The target is streptomycin 3''-adenylyltransferase, or possibly just one domain of it, and the binder is a nanobody. Every structure and effect on binding described here comes from a computer model's assessment of the interface, with nothing measured.

Target sequence: MGDERNVLLTLARMWRTLVTGEFVSKDVAADWAAARLPAIQAAVLADARETYLRGGEEDWRNRQQELQLTVSSLHDCVLMNL

Starting nanobody: QVQLQESGGGSVQPGGSLTLSCAASGYTSSIYSIGWFRQAPGKENEGVAAIAISTGFATYADSVKGRFTISRDNAKDTVYLRMNSLKPEDTAIYYCASKDKRYLRRGRYLYWGQGTQVTVSS

Backbone model:
């Protein structure tokens, strides 16, 4: 608990860096990654990006399945580009 | 709890095509995704493509995009890797592996097949 936003944004940035060779801010990487994910997972990542920019906190308690699917997709995207 | 068996490997000339199959058995309802990995002589194991079983979301290594297609047949518990426009650098042992719904943190592929050889040479 509390790590979920950081996991999502770090994986997105890793993925962006591996594919493009550019190291960008987490919010830029999140936008880039969200455009490349299924809609529900894109929305999870967009919510993580929004709270990152504002400094707020997400409530993931009712979204655990969506969160795990999004993390797993991002992990696969990173893994396939290592 | 999950067993994976690859098939469909072989030798082809550059520009040729092969389709690999990954047949899953055992506790297949636990499978979240199946990925294809390959290892060429003297090189490290690398990811090729993965597909999430429930959604069909697929991701590919940059080196195979546009040439390889991963697909699923959930009724048969089988995943396919259609490889077109094969190049000598695609020569490798290809493995399928599965990610379990119960261990999605860290994204580890826990169950692995034995591998099938793909050789691309004139």
């Amino acid at each position: 608990m509390g790590d979920e936003r950081n996991v999502l944004l770090t994986l997105a940035r890793m993925w962006r860096t591996l594919v493009t060779g550019e190291f960008v801010s987490k919010d830029v990487a999140a936008d880039w990654a969200a455009a490349r994910l299924p809609a529900i997972q894109a929305a999870v990542l967009a919510d993580a990006r929004e709270t990152y920019l504002r400094g707020g906190e997400e409530d993931w308690r009712n979204r655990q399945q969506e969160l795990q699917l999004t993390v797993s997709s991002l992990h696969d995207c990173v893994l396939m580009n290592l | 709890q999950v067993q994976l068996q690859e098939s469909g490997g072989g030798s082809v000339q550059p520009g040729g095509s092969l389709t690999l199959s990954c047949a899953a058995s055992g506790y297949t309802s636990s499978i979240y995704s199946i990925g294809w990995f390959r290892q060429a002589p003297g090189k490290e194991n690398e990811g090729v493509a993965a597909i999430a079983i429930s959604t069909g979301f697929a991701t590919y290594a940059d080196s195979v995009k546009g040439r390889f297609t991963i697909s699923r047949d959930n009724a048969k518990d089988t995943v396919y890797l259609r490889m077109n426009s094969l190049k000598p650098e695609d020569t490798a042992i290809y493995y399928c592996a599965s990610k379990d719904k119960r261990y999605l943190r860290r994204g580890r592929y826990l169950y692995w097949g034995q591998g099938t050889q793909v050789t691309v040479s004139s």

Numbering runs sequentially along each chain, with no antibody scheme. The nanobody starts out lying across a helical face of the target. From CDR3, K99 forms a salt bridge with target D76 and hydrogen bonds with S72, Y109 also bonds to D76, and L104 rests on target Q68 and S72. Y32 in CDR1 meets target L69 and S72. In CDR2, F57 covers target L37, P38, S73 and C77, while T59 and A50 join framework F37 around target M80.

What does S33P do in CDR1? It is predicted to diminish binding sharply. The serine only grazes target D76, yet with proline the model cannot place the nanobody reliably. Proline's ring and missing backbone NH may disturb the fold beneath the loop, so the starting sequence remains the working design.

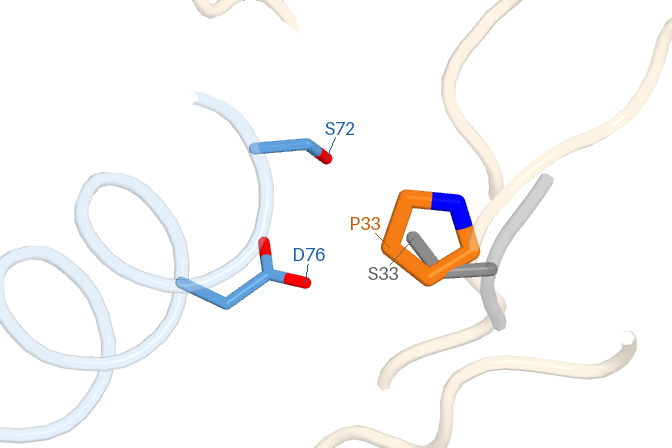
S33P, overlaid on the earlier pose near target S72 and D76, with the old side chain gray, the new one orange and target residues blue. In every panel, a dashed line is a polar contact in that particular model; the text goes by what most predictions agree on, which may be fewer bonds.

How does R105W fare in CDR3? This swap is predicted to boost binding and enters the working design. The arginine has no lasting contact, whereas tryptophan lies against target E4, V7, L67, Q68 and V71, and its backbone hydrogen-bonds to H75. The broad ring probably suits this partly hydrophobic patch better than a flexible, charged chain.

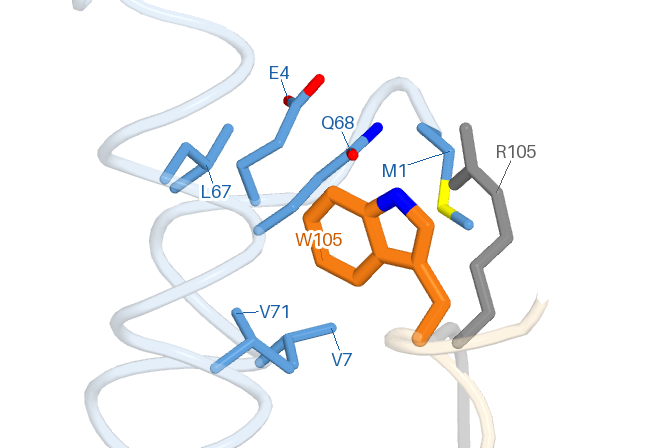
R105W with target M1, E4, V7, L67, Q68 and V71.

Does T59V make a difference in CDR2? Predicted binding is essentially unchanged. Valine touches target D76, C77 and M80 just as threonine does, though binder A50 loses a contact with D76. The two side chains are shaped alike, which suggests the hydroxyl matters little, and the working design keeps threonine.

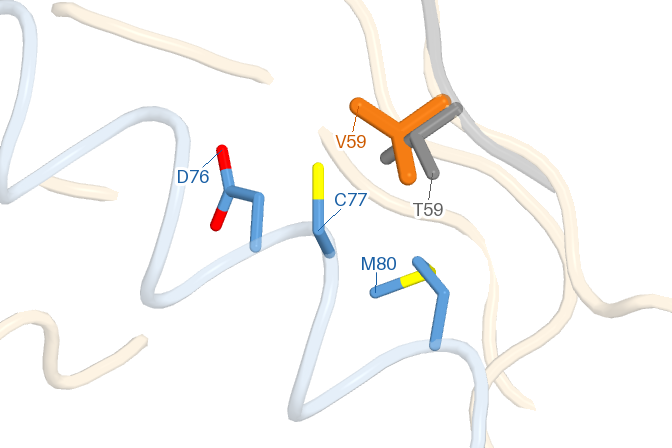
T59V beside target D76, C77 and M80.

What about S54R, in the same loop? The model predicts diminished binding, so serine stays. Neither side chain engages the target consistently, but elsewhere T59 loses target M80, K99 its bond to the S72 backbone, and L104 its contact with Q68. The effect seems indirect, and the contacts do not reveal its cause.

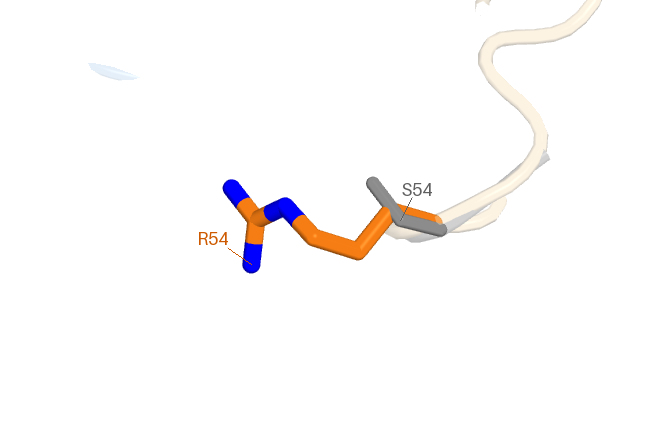
S54R, with the old binder overlaid on the new pose and no target residue near enough to draw.

What follows from L104R in CDR3? A boost in binding is predicted, and the swap is carried forward. Leucine touches target Q68 and S72, arginine only Q68. However, binder Y32 gains packing and a hydrogen bond with Q68, and S33 bonds to target D76. These new polar links may outweigh the packing lost between F37 and target L79, and between W105 and target E4 and L67.

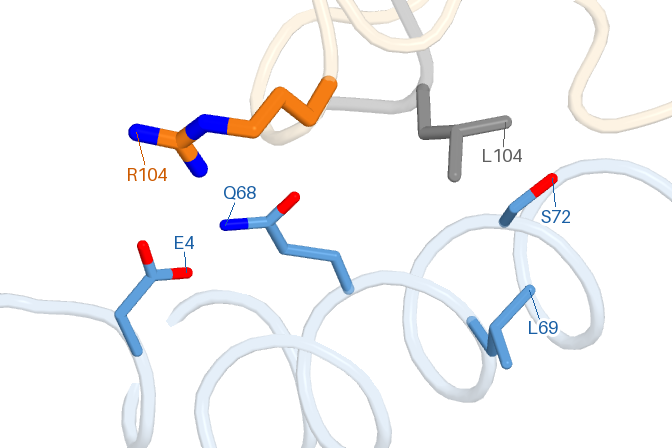
L104R with target E4, Q68, L69 and S72.

How does the nanobody respond to K99S in CDR3? Binding is predicted to diminish greatly, and the candidate is set aside. Lysine bridges to target D76 and by now hydrogen-bonds to both S72 and H75. Serine, short and uncharged, holds none of them. The pose moves, and binder Y32 and S33 lose their new bonds, suggesting that lysine anchors its neighbours too.

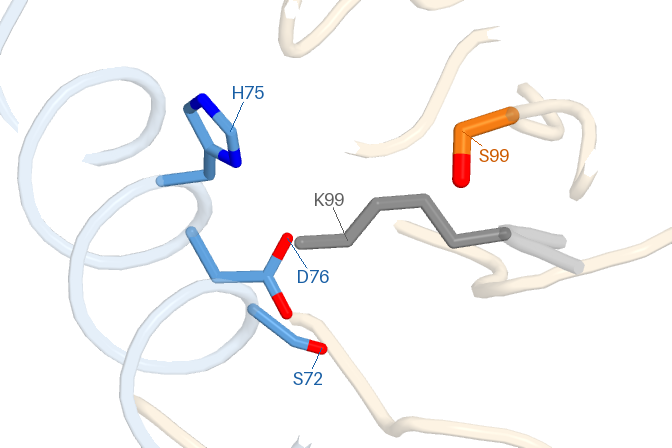
K99S near target S72, H75 and D76.

And Y109R, further along CDR3? It too is predicted to diminish binding steeply, so tyrosine is retained. Tyrosine bonds to target D76 while packing against L79, and the arginine candidate finds no dependable pose. Although arginine could in principle pair with aspartate, this spot appears to need the ring and hydroxyl together.

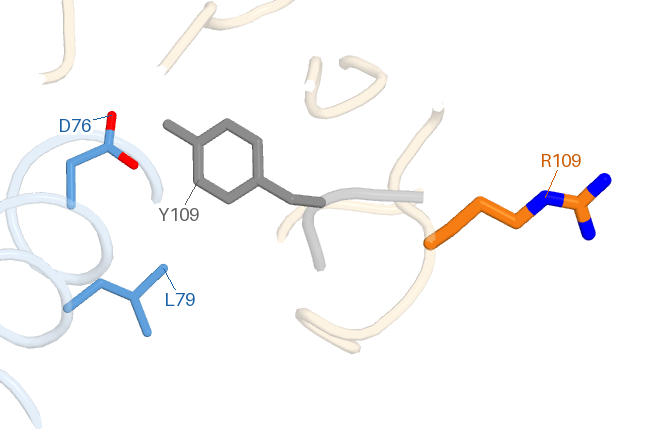
Y109R, overlaid on the earlier pose by target D76 and L79.

What happens with T59F in CDR2? The prediction is heavily diminished binding, and threonine stays. Its fit against target D76, C77 and M80 gives way to an uncertain placement of the nanobody. Since valine is tolerated, the likely difficulty is the size of the ring.

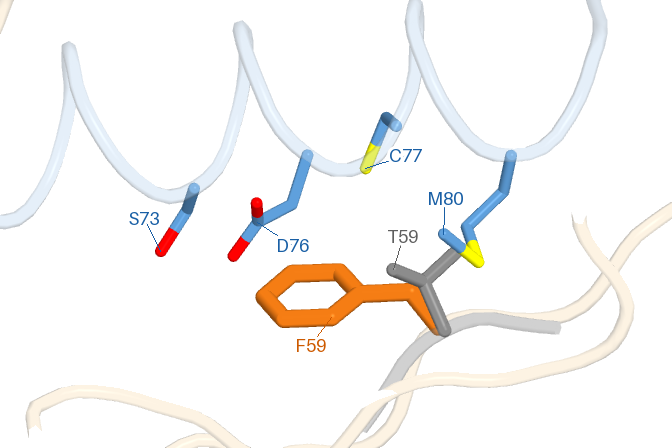
T59F among target S73, D76, C77 and M80.

Where does F57H, also in CDR2, lead? It leads to much diminished predicted binding and is dropped. Phenylalanine spans target L37, P38, S73 and C77, while histidine yields no settled complex. A smaller, more polar ring probably covers that largely nonpolar surface poorly.

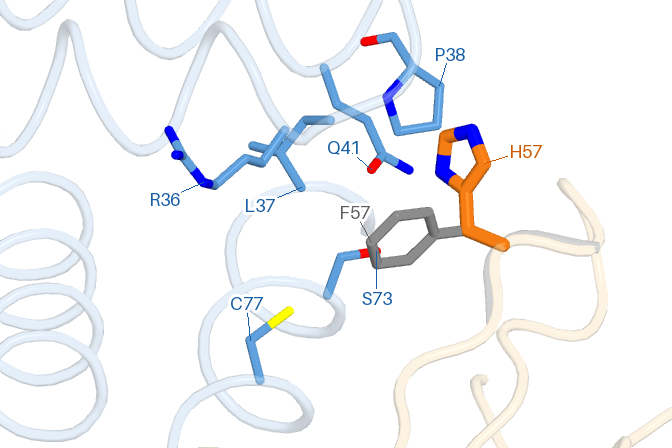
F57H, overlaid on the earlier pose near target L37, P38, S73 and C77.

What if CDR3 carries K99E? Binding is predicted to diminish severely, leaving the working design as it is. Lysine's links to target S72, H75 and D76 give way to no trustworthy pose. Glutamate would put negative charge beside D76, where it should repel the former salt-bridge partner.

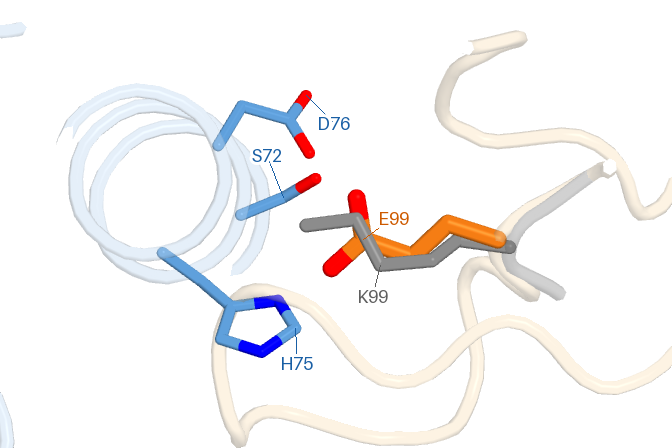
K99E, overlaid on the earlier pose by target S72, H75 and D76.

How does T59R compare with the working design? It is predicted to diminish binding substantially and is not kept. The model cannot settle on an arrangement to replace threonine's packing on target D76, C77 and M80. Arginine's charge might complement D76, but its long chain presumably has no room.

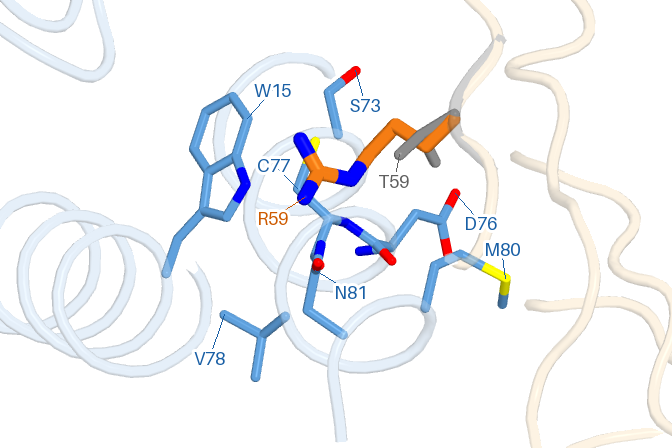
T59R, overlaid on the earlier pose among target W15, D76, C77, M80 and N81.

And T59Y at that position? Again the model predicts far weaker binding, and threonine remains. Tyrosine gives no convincing pose against the target's D76, C77 and M80. With three large side chains faring alike despite different chemistry, limited space is the simplest inference.

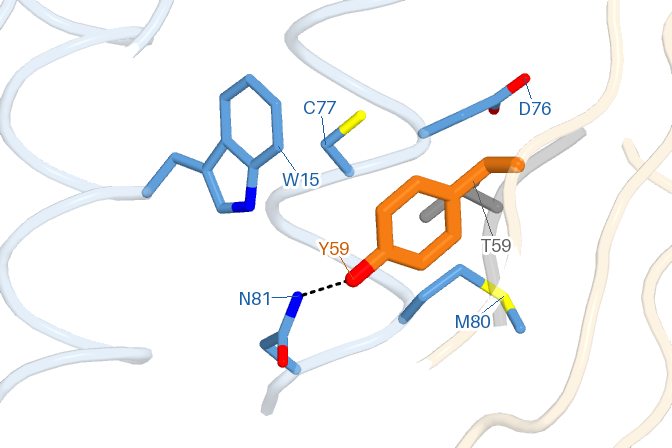
T59Y with target W15, D76, C77, M80 and N81.

What does K99L bring to CDR3? It brings a large predicted drop in binding, so lysine is kept. Leucine has bulk but cannot reproduce the bonds to target S72, H75 and D76, and the placement becomes uncertain. Taken with serine and glutamate, this points to a need for a positive group on a long chain.

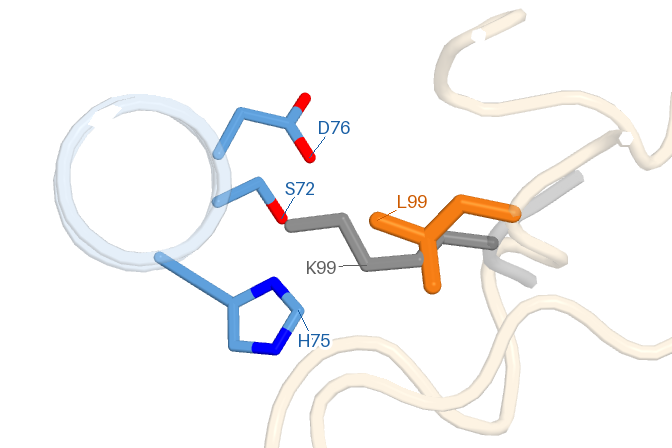
K99L near target S72, H75 and D76.

What is the effect of T55N in CDR2? The swap is predicted to boost binding and joins the working design. Threonine only brushes target Q41, whereas asparagine hydrogen-bonds to it. The amide's extra reach plausibly explains the gain, which comes even though binder A50 loses contact with target M80.

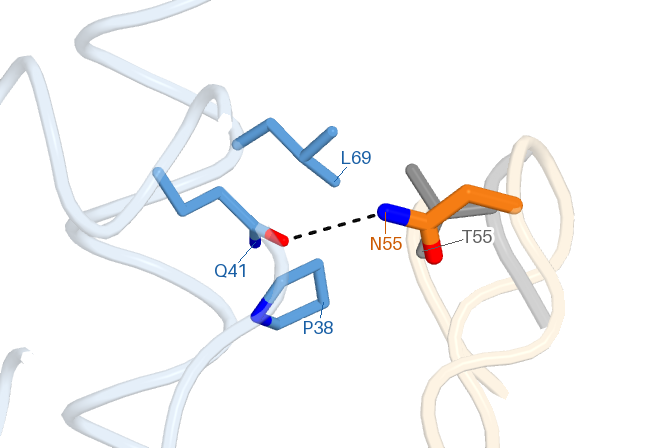
T55N beside target P38, Q41 and L69.

What happens if that asparagine changes through N55S? Predicted binding diminishes markedly, so asparagine stays. The bond to target Q41 fades to a glancing touch. Serine, like threonine, seems too short to make it, although that single bond may not account for so large a fall.

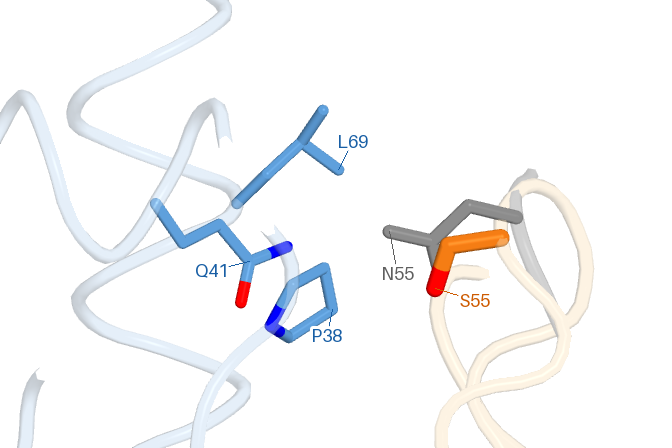
N55S beside target P38, Q41 and L69.

How does Y32D play out in CDR1? It is predicted to boost binding and is adopted. Tyrosine packs on target Q68 and S72, while aspartate hydrogen-bonds to S72. Binder R104 now lies against target L69 and S72, and W105 reaches target M1, though K99 and the G107 backbone lose bonds to target H75. Removing the ring may let CDR3 settle closer.

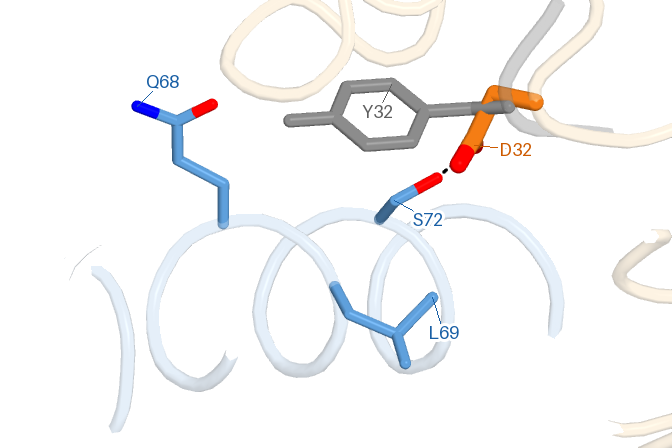
Y32D with target Q68, L69 and S72.

What does aspartate do in CDR2, as F57D? Here binding is predicted to diminish drastically, and phenylalanine is retained. Its packing across target L37, P38, S73 and C77 is replaced by no credible pose. As with histidine, a smaller, more polar side chain seems ill suited to this patch.

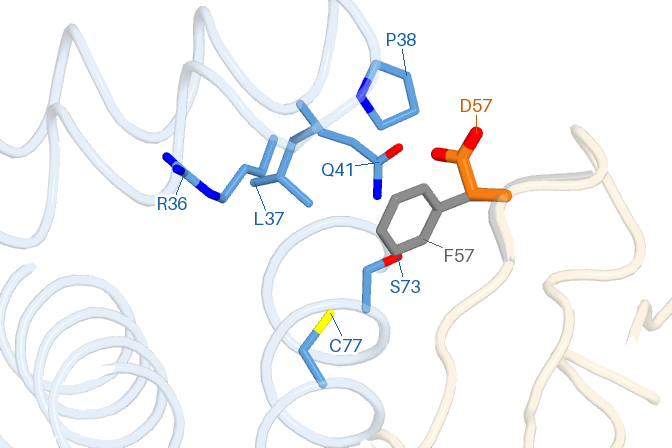
F57D, overlaid on the earlier pose near target L37, P38, S73 and C77.

The best design overall combines Y32D, T55N, L104R and R105W. It is predicted to bind far better than the start, with a confidently modelled interface in which the packing lost along the way by F37, A50 and W105 is present again.

Final nanobody: QVQLQESGGGSVQPGGSLTLSCAASGYTSSIDSIGWFRQAPGKENEGVAAIAISNGFATYADSVKGRFTISRDNAKDTVYLRMNSLKPEDTAIYYCASKDKRYRWRGRYLYWGQGTQVTVSS

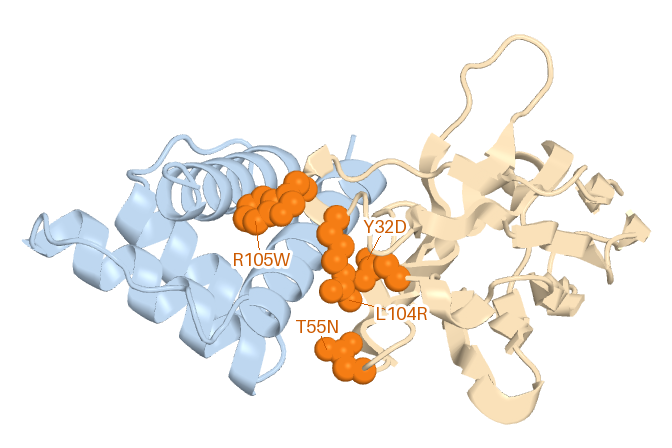
The whole final complex, with the target pale blue, the binder pale orange and side chains that differ from the start as orange spheres.

So what does this target want from a binder? The predictions favor a polar centre around target S72 and D76, with lysine at binder position 99, tyrosine at 109, serine at 33 and aspartate at 32. On either side they favor large hydrophobic rings: phenylalanine at 57 over target L37, P38 and C77, and tryptophan at 105 against V7, L67 and V71. Binder position 59 suits a small branched residue, threonine or valine, alongside F37 and A50 at target M80. Asparagine at 55 reaches target Q41, and arginine at 104 lies along Q68, L69 and S72.

The same predictions advise against bulk at binder position 59, smaller polar residues at 57, and neutral or acidic replacements at 99. They also disfavor proline at 33, serine at 55, and arginine at 54 or 109.